Biochemist: The target is a bacterial AraC family ligand binding domain-containing protein: MAYAANKKSKYVYTIEDIPLVPLTETSSTRFVAADGALLSFIQNPPGAVFPMHSHDAVQILIILEGSEEHVCGDEKFTMTAGDVCIHPSGMVHGGTTTTGFKGIDVFIPPREDYLELMAKHGLPTKPNE

The starting nanobody is: QVQLQESGGGLVQAGGSLRLSCAASGRDVSFDAMGWYRQAPGKERELVATILEGDIALYADSVRGRFTIARDNAKNTVYLQMNSLNPEDTAVYYCNAIRPRGGGVLLDHYWGQGTQVTVSS

The predicted pose of the binder on its target:
Amino acid sequence: MAYAANKKSKYVYTIEDIPLVPLTETSSTRFVAADGALLSFIQNPPGAVFPMHSHDAVQILIILEGSEEHVCGDEKFTMTAGDVCIHPSGMVHGGTTTTGFKGIDVFIPPREDYLELMAKHGLPTKPNE
Amino acid sequence: QVQLQESGGGLVQAGGSLRLSCAASGRDVSFDAMGWYRQAPGKERELVATILEGDIALYADSVRGRFTIARDNAKNTVYLQMNSLNPEDTAVYYCNAIRPRGGGVLLDHYWGQGTQVTVSS
């Protein structure tokens, strides 16, 4: 709500000004809705665990800080800062982090459950408002 | 609802081994992410090992190569084999179960009561 009033421009988002939303008991995120895609600037503490799951949205995961032991389909690998992983639609994935990590998830199209969560927190679900 | 009961902790000399067990009751945990956390005095609780659906095991760097997590779904039980123990491994060890909800927005977390592991030099 109030963060929109302090923007440099309706086109520009400053990540630290976006409200932080709890995503799970341990993870939190900042959301930006773009038409056709949803950005999630995620923060995960040391010890977070992500059970295997899937969703229809394509997910692009970009690691900015820290590391994650990641599972995508039947492959296991370590992701560190600068790595990008692309989950095709319906791809089962999960993982854990011992260091904690920060990253960006891009969902194409936007996940409906996340749009509902955003609306519940009074956040805009359309860009540049 | 699930109840988790740890056992197998105790006092052991450095270089020794222990096997922790976590028996689950109240529901089947075969599809949960099951794990072990530990908390030493004055420190934050930290992840030690987790085993995901499909028996995919993941470890903290400090225990990789020394500890092995495994599960026996027929017994609804998860194990942590701890070898080459050193005094830095001294902590209360907690079993954890995480059940995904559809959509992945909220996760149900369940914790055991903990079992003490003490490694003397």
């Amino acid at each position: 709500m109030a963060y929109a009033a302090n923007k440099k421009s309706k086109y520009v988002y400053t990540i630290e000004d976006i409200p932080l939303v709890p995503l799970t008991e341990t993870s939190s995120t900042r959301f930006v809705a773009a038409d056709g895609a949803l950005l999630s600037f995620i923060q995960n503490p040391p010890g977070a665990v992500f059970p295997m799951h899937s969703h229809d949205a394509v997910q692009i995961l970009i690691i900015l800080e820290g590391s994650e032991e990641h599972v995508c389909g039947d492959e296991k690998f370590t992701m560190t800062a600068g790595d990008v992983c692309i989950h095709p639609s319906g791809m089962v994935h999960g993982g854990t982090t011992t260091t904690g990590f920060k990253g960006i998830d891009v969902f194409i199209p936007p996940r409906e459950d996340y749009l509902e969560l955003m609306a519940k927190h009074g956040l805009p679900t359309k860009p540049n408002e | 609802q699930v109840q988790l009961q740890e056992s197998g902790g105790g006092l052991v000399q450095a270089g020794g081994s222990l096997r922790l067990s976590c028996a689950a009751s109240g529901r089947d945990v075969s599809f949960d992410a099951m794990g072990w956390y530990r908390q030493a005095p004055g420190k934050e609780r930290e992840l030690v090992a987790t085993i995901l659906e499909g028996d995919i095991a993941l470890y903290a760097d400090s225990v990789r190569g020394r500890f092995t997590i495994a599960r026996d779904n027929a017994k609804n039980t998860v194990y942590l084999q701890m070898n080459s123990l050193n005094p830095e491994d001294t902590a209360v060890y907690y079993c954890n179960a995480i059940r995904p909800r559809g959509g992945g927005v909220l996760l149900d977390h369940y914790w055991g009561q903990g079992t003490q592991v003490t490694v003397s030099s």

Structural biologist: Every structure and outcome here comes from computing and comparing models, not from measurement.

Biochemist: Numbering each chain sequentially, the first trial changes binder Ile56 to Asp. What is the impact on binding strength?

Structural biologist: Predicted strength decreases, so the starting design remains the parent, the one we build on. In CDR2, Ile56 rests against target Val71. Asp keeps that contact and reaches target Lys76, while binder Leu52 also meets Val71, but a charge probably suits this nonpolar neighbour poorly.

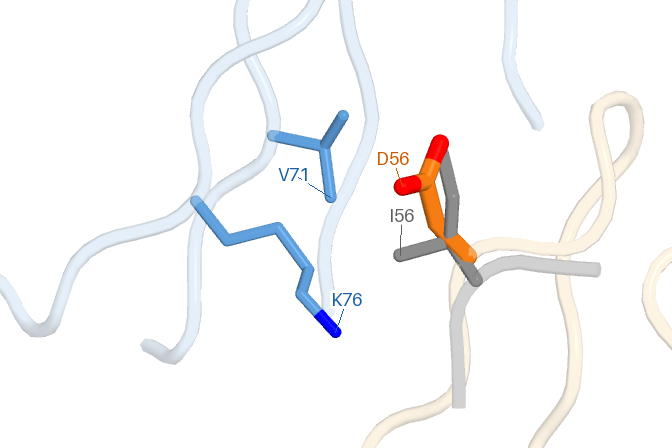
Ile56 to Asp beside target Val71 and Lys76, with the old side chain gray, the new one orange and target residues blue. Only one of the repeated predictions is pictured each time, with dashes for its possible hydrogen bonds; only those that persist from model to model count as bonds in the text.

Biochemist: How do Ala33 to Asn, Leu52 to Phe, Gly54 to Arg and His109 to Glu together alter the interaction?

Structural biologist: The modelled interaction is greatly diminished. In the parent, Ala33, Leu52 and His109 touch target Pro51, Met52 and Glu25 respectively, while Gly54 has no steady partner. The variant cannot be placed reliably, and no single mutation can be blamed.

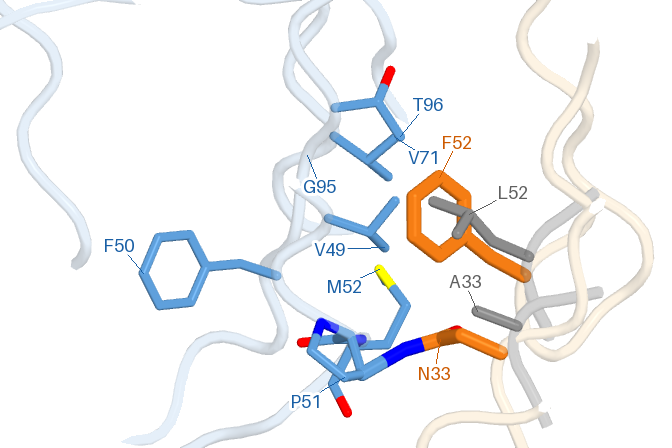
Leu52 to Phe and Ala33 to Asn, with target residues including Pro51 and Met52.

Biochemist: Up, down or flat: how does Pro100 to Ile affect binding?

Structural biologist: Up, in the prediction, making this the new parent. This CDR3 position still touches target Pro51, while binder Asp32 gains contact with Pro51 and binder Ile56 with target Met52. Replacing the rigid proline may let the loops settle closer.

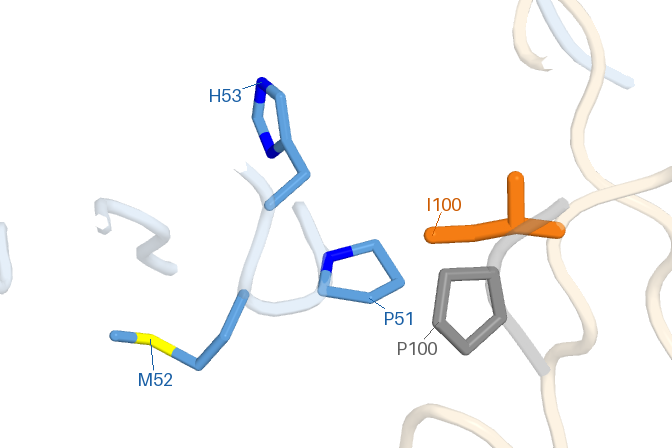
Pro100 to Ile, with target Pro51, Met52 and His53.

Biochemist: Does Leu58 to Trp weaken binding?

Structural biologist: Yes, the predicted loss is large. Leu58 in CDR2 lies against target Glu69, Val71, Lys76, Gly95 and Thr96. No dependable arrangement emerges with Trp, whose double ring may be too bulky there.

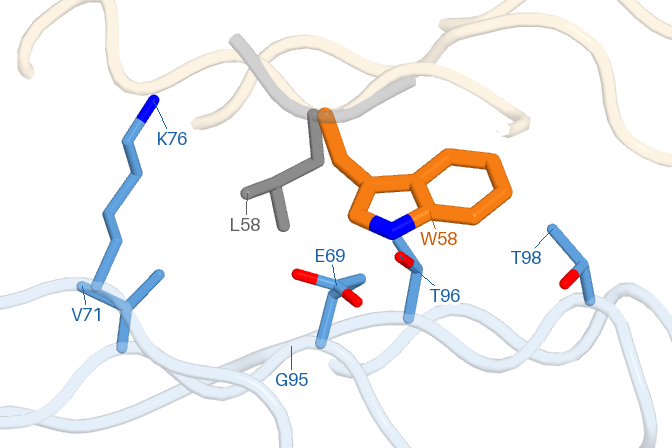
Leu58 to Trp overlaid on the parent's pose, with target residues including Glu69, Val71 and Thr96.

Biochemist: What is the effect of Asp32 to Tyr?

Structural biologist: Negative, as modelled. Asp32 in CDR1 touches target Pro51, whereas Tyr finds no steady partner, and binder Leu47 loses target Thr98. These losses may outweigh binder Ile100 reaching target His53 and binder Asp61 no longer lying near the like charge of target Glu69.

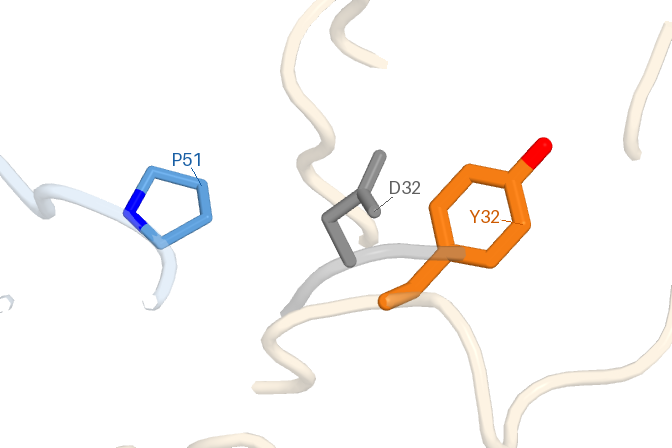
Asp32 to Tyr, with target Pro51.

Biochemist: What is expected from Leu52 to Trp, Ala57 to Glu, Leu58 to Tyr and Val105 to Phe, relative to the parent?

Structural biologist: Likely much impaired, with no trustworthy model of the complex. Besides the Leu58 contacts, the parent has Leu52 against target Met52, the Ala57 backbone hydrogen-bonded to target Lys76, and Val105 against target Asp113 and Tyr114. The added rings may crowd the interface, but their effects cannot be separated.

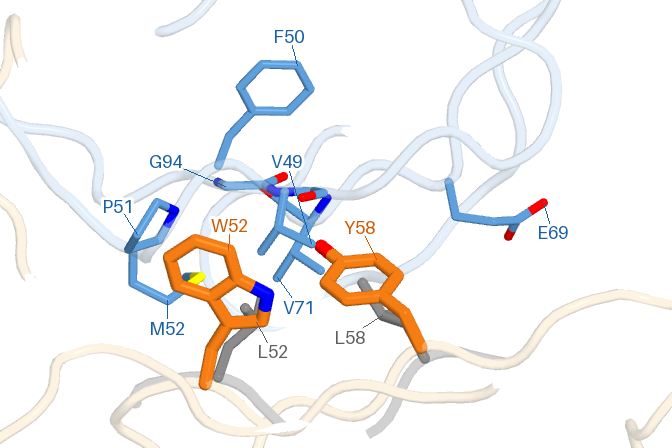
Leu58 to Tyr and Leu52 to Trp overlaid on the parent's pose, with target residues including Met52, Glu69 and Val71.

Biochemist: What does Ala33 to Met do to binding strength?

Structural biologist: Computed strength decreases sharply. The methyl group of Ala33, in CDR1, sits against target Pro51. With Met the binder finds no convincing position, suggesting there is little room for a long side chain.

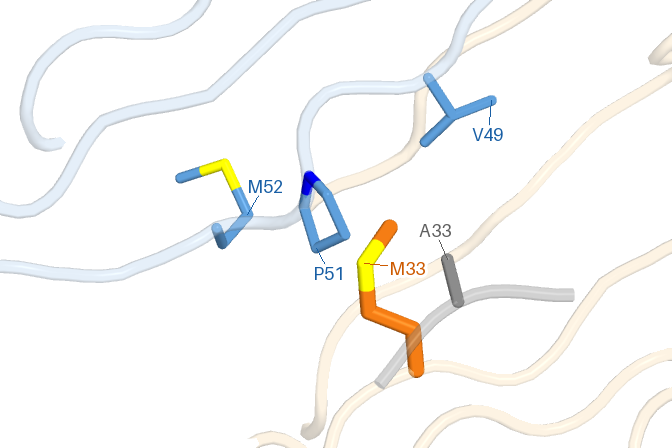
Ala33 to Met, with target Val49, Pro51 and Met52.

Biochemist: How does Leu58 to Phe alter the interaction?

Structural biologist: The predicted interaction is enhanced, and Phe58 is carried forward. It touches the same target residues as Leu, and its flat ring may fill the site better without Trp's bulk. Elsewhere, framework Trp111 gains a hydrogen bond to target Glu25, although binder Leu47 and Thr50 lose target Thr96, and Leu47 also loses target Thr98.

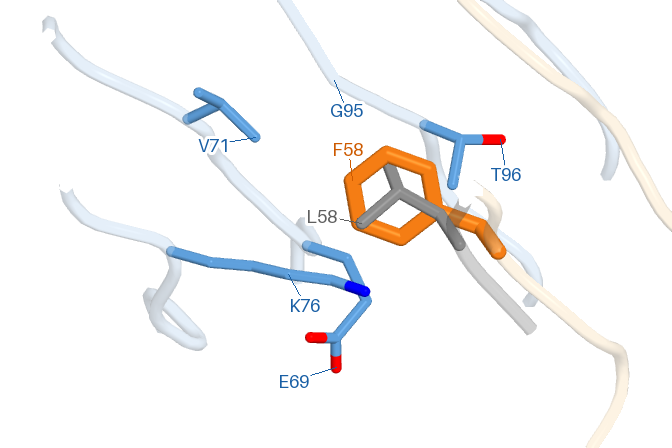
Leu58 to Phe, with target Glu69, Val71, Lys76, Gly95 and Thr96.

Biochemist: Up, down or flat for Thr50 to Met, Leu52 to Lys, Leu107 to His and His109 to Asn?

Structural biologist: Far down, by prediction. In the parent, Thr50 meets target Val49, Leu52 meets Met52, Leu107 meets Thr24 and Pro51, and His109 meets Glu25. Making both leucines polar could spoil hydrophobic packing, but the variant's placement is too uncertain to tell.

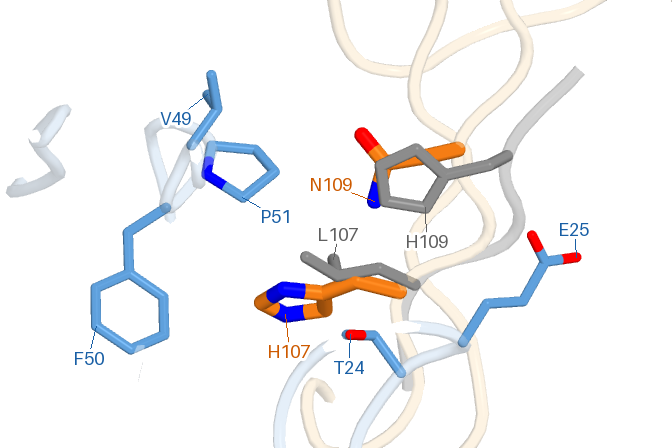
Leu107 to His and His109 to Asn, with target residues including Thr24, Glu25 and Pro51.

Biochemist: Does combining Asp55 to Asn, Ala57 to Thr, Arg99 to Lys and Val105 to Gly weaken binding?

Structural biologist: No, it is predicted to strengthen it, and all four join the parent. Binder positions 55 and 99 have no steady contact before or after, and Thr57 keeps the backbone hydrogen bond to target Lys76. In CDR3, Val105 leans on target Asp113 and Tyr114, whereas Gly only grazes Leu23, Thr24 and Tyr114. Binder Gly103, however, gains a backbone hydrogen bond to Asp113. A more flexible loop might allow that, though no mutation here is tested alone.

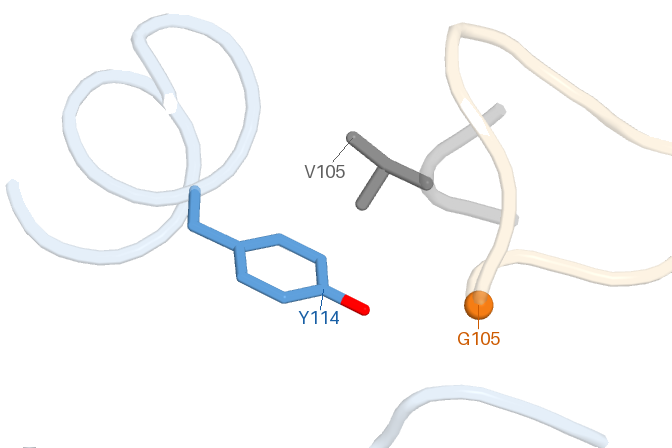
Val105 to Gly near target Tyr114, with the old binder overlaid on the new pose.

Biochemist: What is the effect of Phe58 to His?

Structural biologist: Negative, and strongly so in the model. His keeps target Glu69 and Thr96, even hydrogen-bonding to the latter, but loses Val71, Lys76 and Gly95. The polar bond apparently cannot replace broad nonpolar contact.

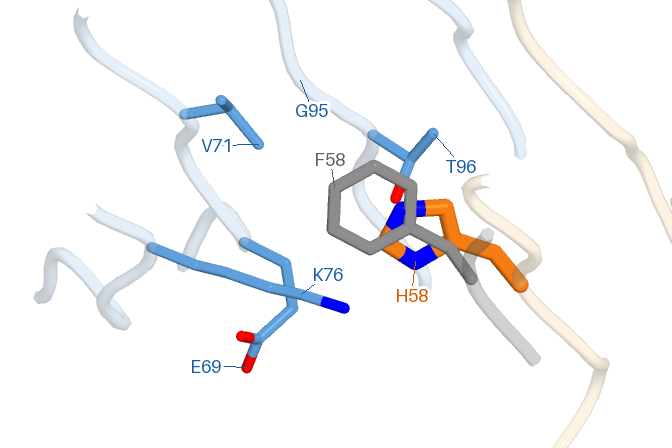
Phe58 to His, with target Glu69, Val71, Lys76, Gly95 and Thr96.

Biochemist: What is the expected outcome of Phe58 to Leu, relative to the parent?

Structural biologist: Likely impaired. Leu retains target Lys76, Gly95 and Thr96 but now misses Glu69 and Val71, although binder Leu47 regains Thr96. The preference for Phe thus holds in this newer parent too, perhaps because the ring spans the site better.

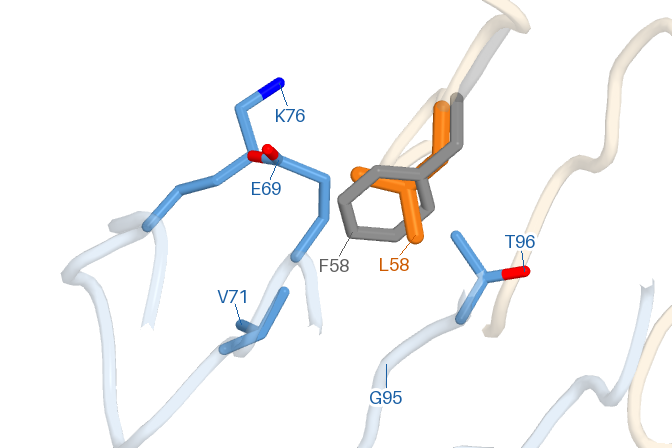
Phe58 to Leu, with target Glu69, Val71, Lys76, Gly95 and Thr96.

Biochemist: What impact does Asp32 to Asn have on binding strength?

Structural biologist: Predicted strength is about the same, so the parent keeps Asp. Both residues touch target Pro51. Taken with the Tyr trial, this suggests that size matters more than charge here.

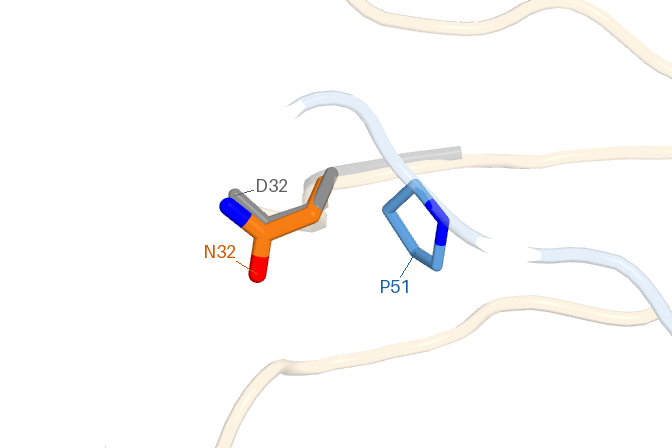
Asp32 to Asn, with target Pro51.

Biochemist: How does Ile98 to Tyr change the interaction?

Structural biologist: The computed interaction is greatly diminished. Ile98 in CDR3 nestles against target Val49 and Pro51, both nonpolar. Tyr yields no reliable complex, possibly because its longer, hydroxyl-tipped side chain does not fit there.

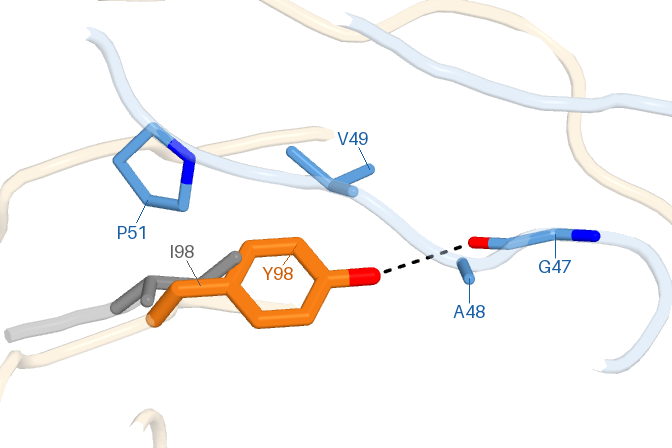
Ile98 to Tyr, with target Gly47, Ala48, Val49 and Pro51.

Biochemist: Is binding up, down or flat with Phe58 to Ser?

Structural biologist: Down, as predicted. Ser hydrogen-bonds to target Glu69 and touches Thr96 but gives up Val71, Lys76 and Gly95, while binder Leu47 loses target Val49. Lost packing is again the likely cause, though the contacts do not explain why Ser suffers less than His.

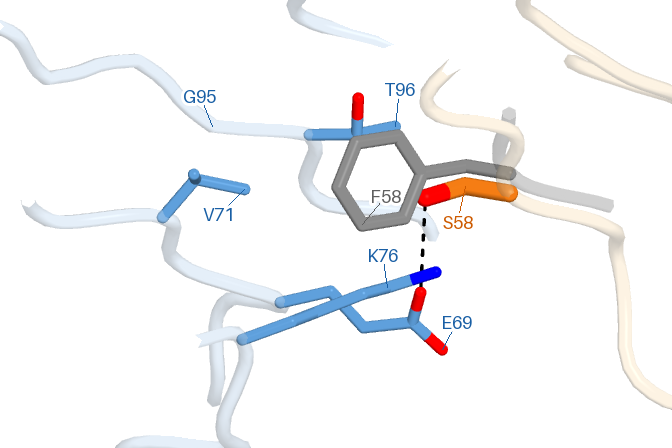
Phe58 to Ser, with target Glu69, Val71, Lys76, Gly95 and Thr96.

Biochemist: Does Leu52 to Ala weaken binding?

Structural biologist: Yes, severely in the prediction, leaving the binder's position uncertain. Leu52 in CDR2 makes hydrophobic contact with target Met52, and Ala is probably too short to replace it.

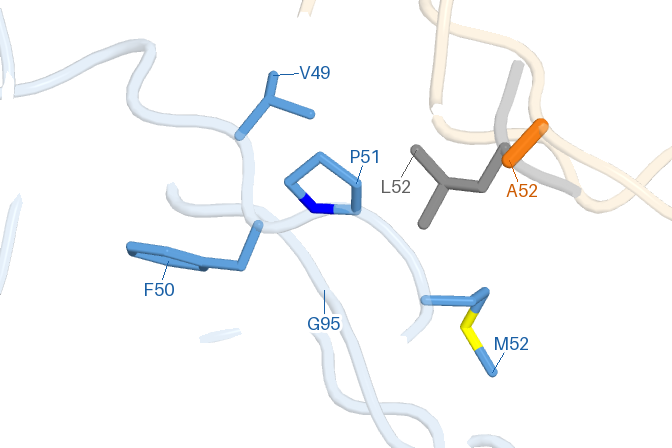
Leu52 to Ala overlaid on the parent's pose, with target residues including Pro51 and Met52.

Biochemist: Which design comes out best overall?

Structural biologist: The one carrying Asp55 to Asn, Ala57 to Thr, Leu58 to Phe, Arg99 to Lys, Pro100 to Ile and Val105 to Gly. It is predicted to bind far better than the start, with a confidently modelled interface.

Its sequence is: QVQLQESGGGLVQAGGSLRLSCAASGRDVSFDAMGWYRQAPGKERELVATILEGNITFYADSVRGRFTIARDNAKNTVYLQMNSLNPEDTAVYYCNAIKIRGGGGLLDHYWGQGTQVTVSS

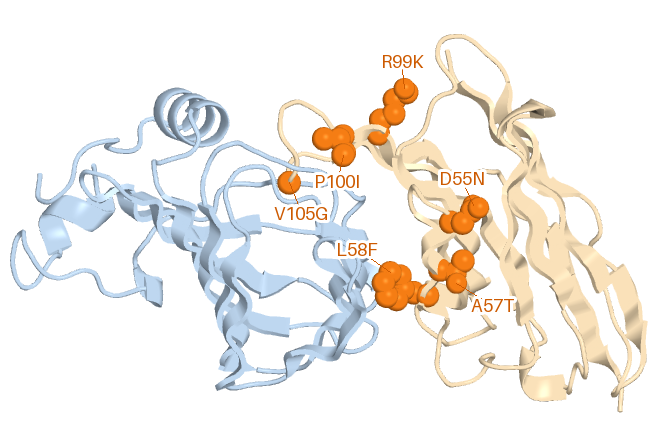
The whole final complex, with the target pale blue, the binder pale orange and side chains that differ from the start as orange spheres.

Biochemist: So what does this target want from a binder?

Structural biologist: The predictions favor closely fitted, mostly nonpolar contact around target Val49, Pro51 and Met52. On the binder, that means a small Ala33, aliphatic Leu52, Ile56, Ile98 and Ile100, and a compact Asp or Asn at 32. Against the target patch around Val71, Lys76 and Thr96, Phe is the best residue tried at binder position 58.

Hydrogen bonds surround this core, though their separate contributions are untested. Binder Tyr37 bonds to the backbone of target Gly47, and binder Trp111 to target Glu25. The binder's backbone reaches target Lys76 from Thr57, Asp113 from Gly103, and Arg111 and Tyr114 from Gly104.

The predictions argue against bulky replacements at binder positions 32, 33 and 98, a negative charge at 56, trimming Leu52 to Ala, and either an oversized or a polar side chain at 58.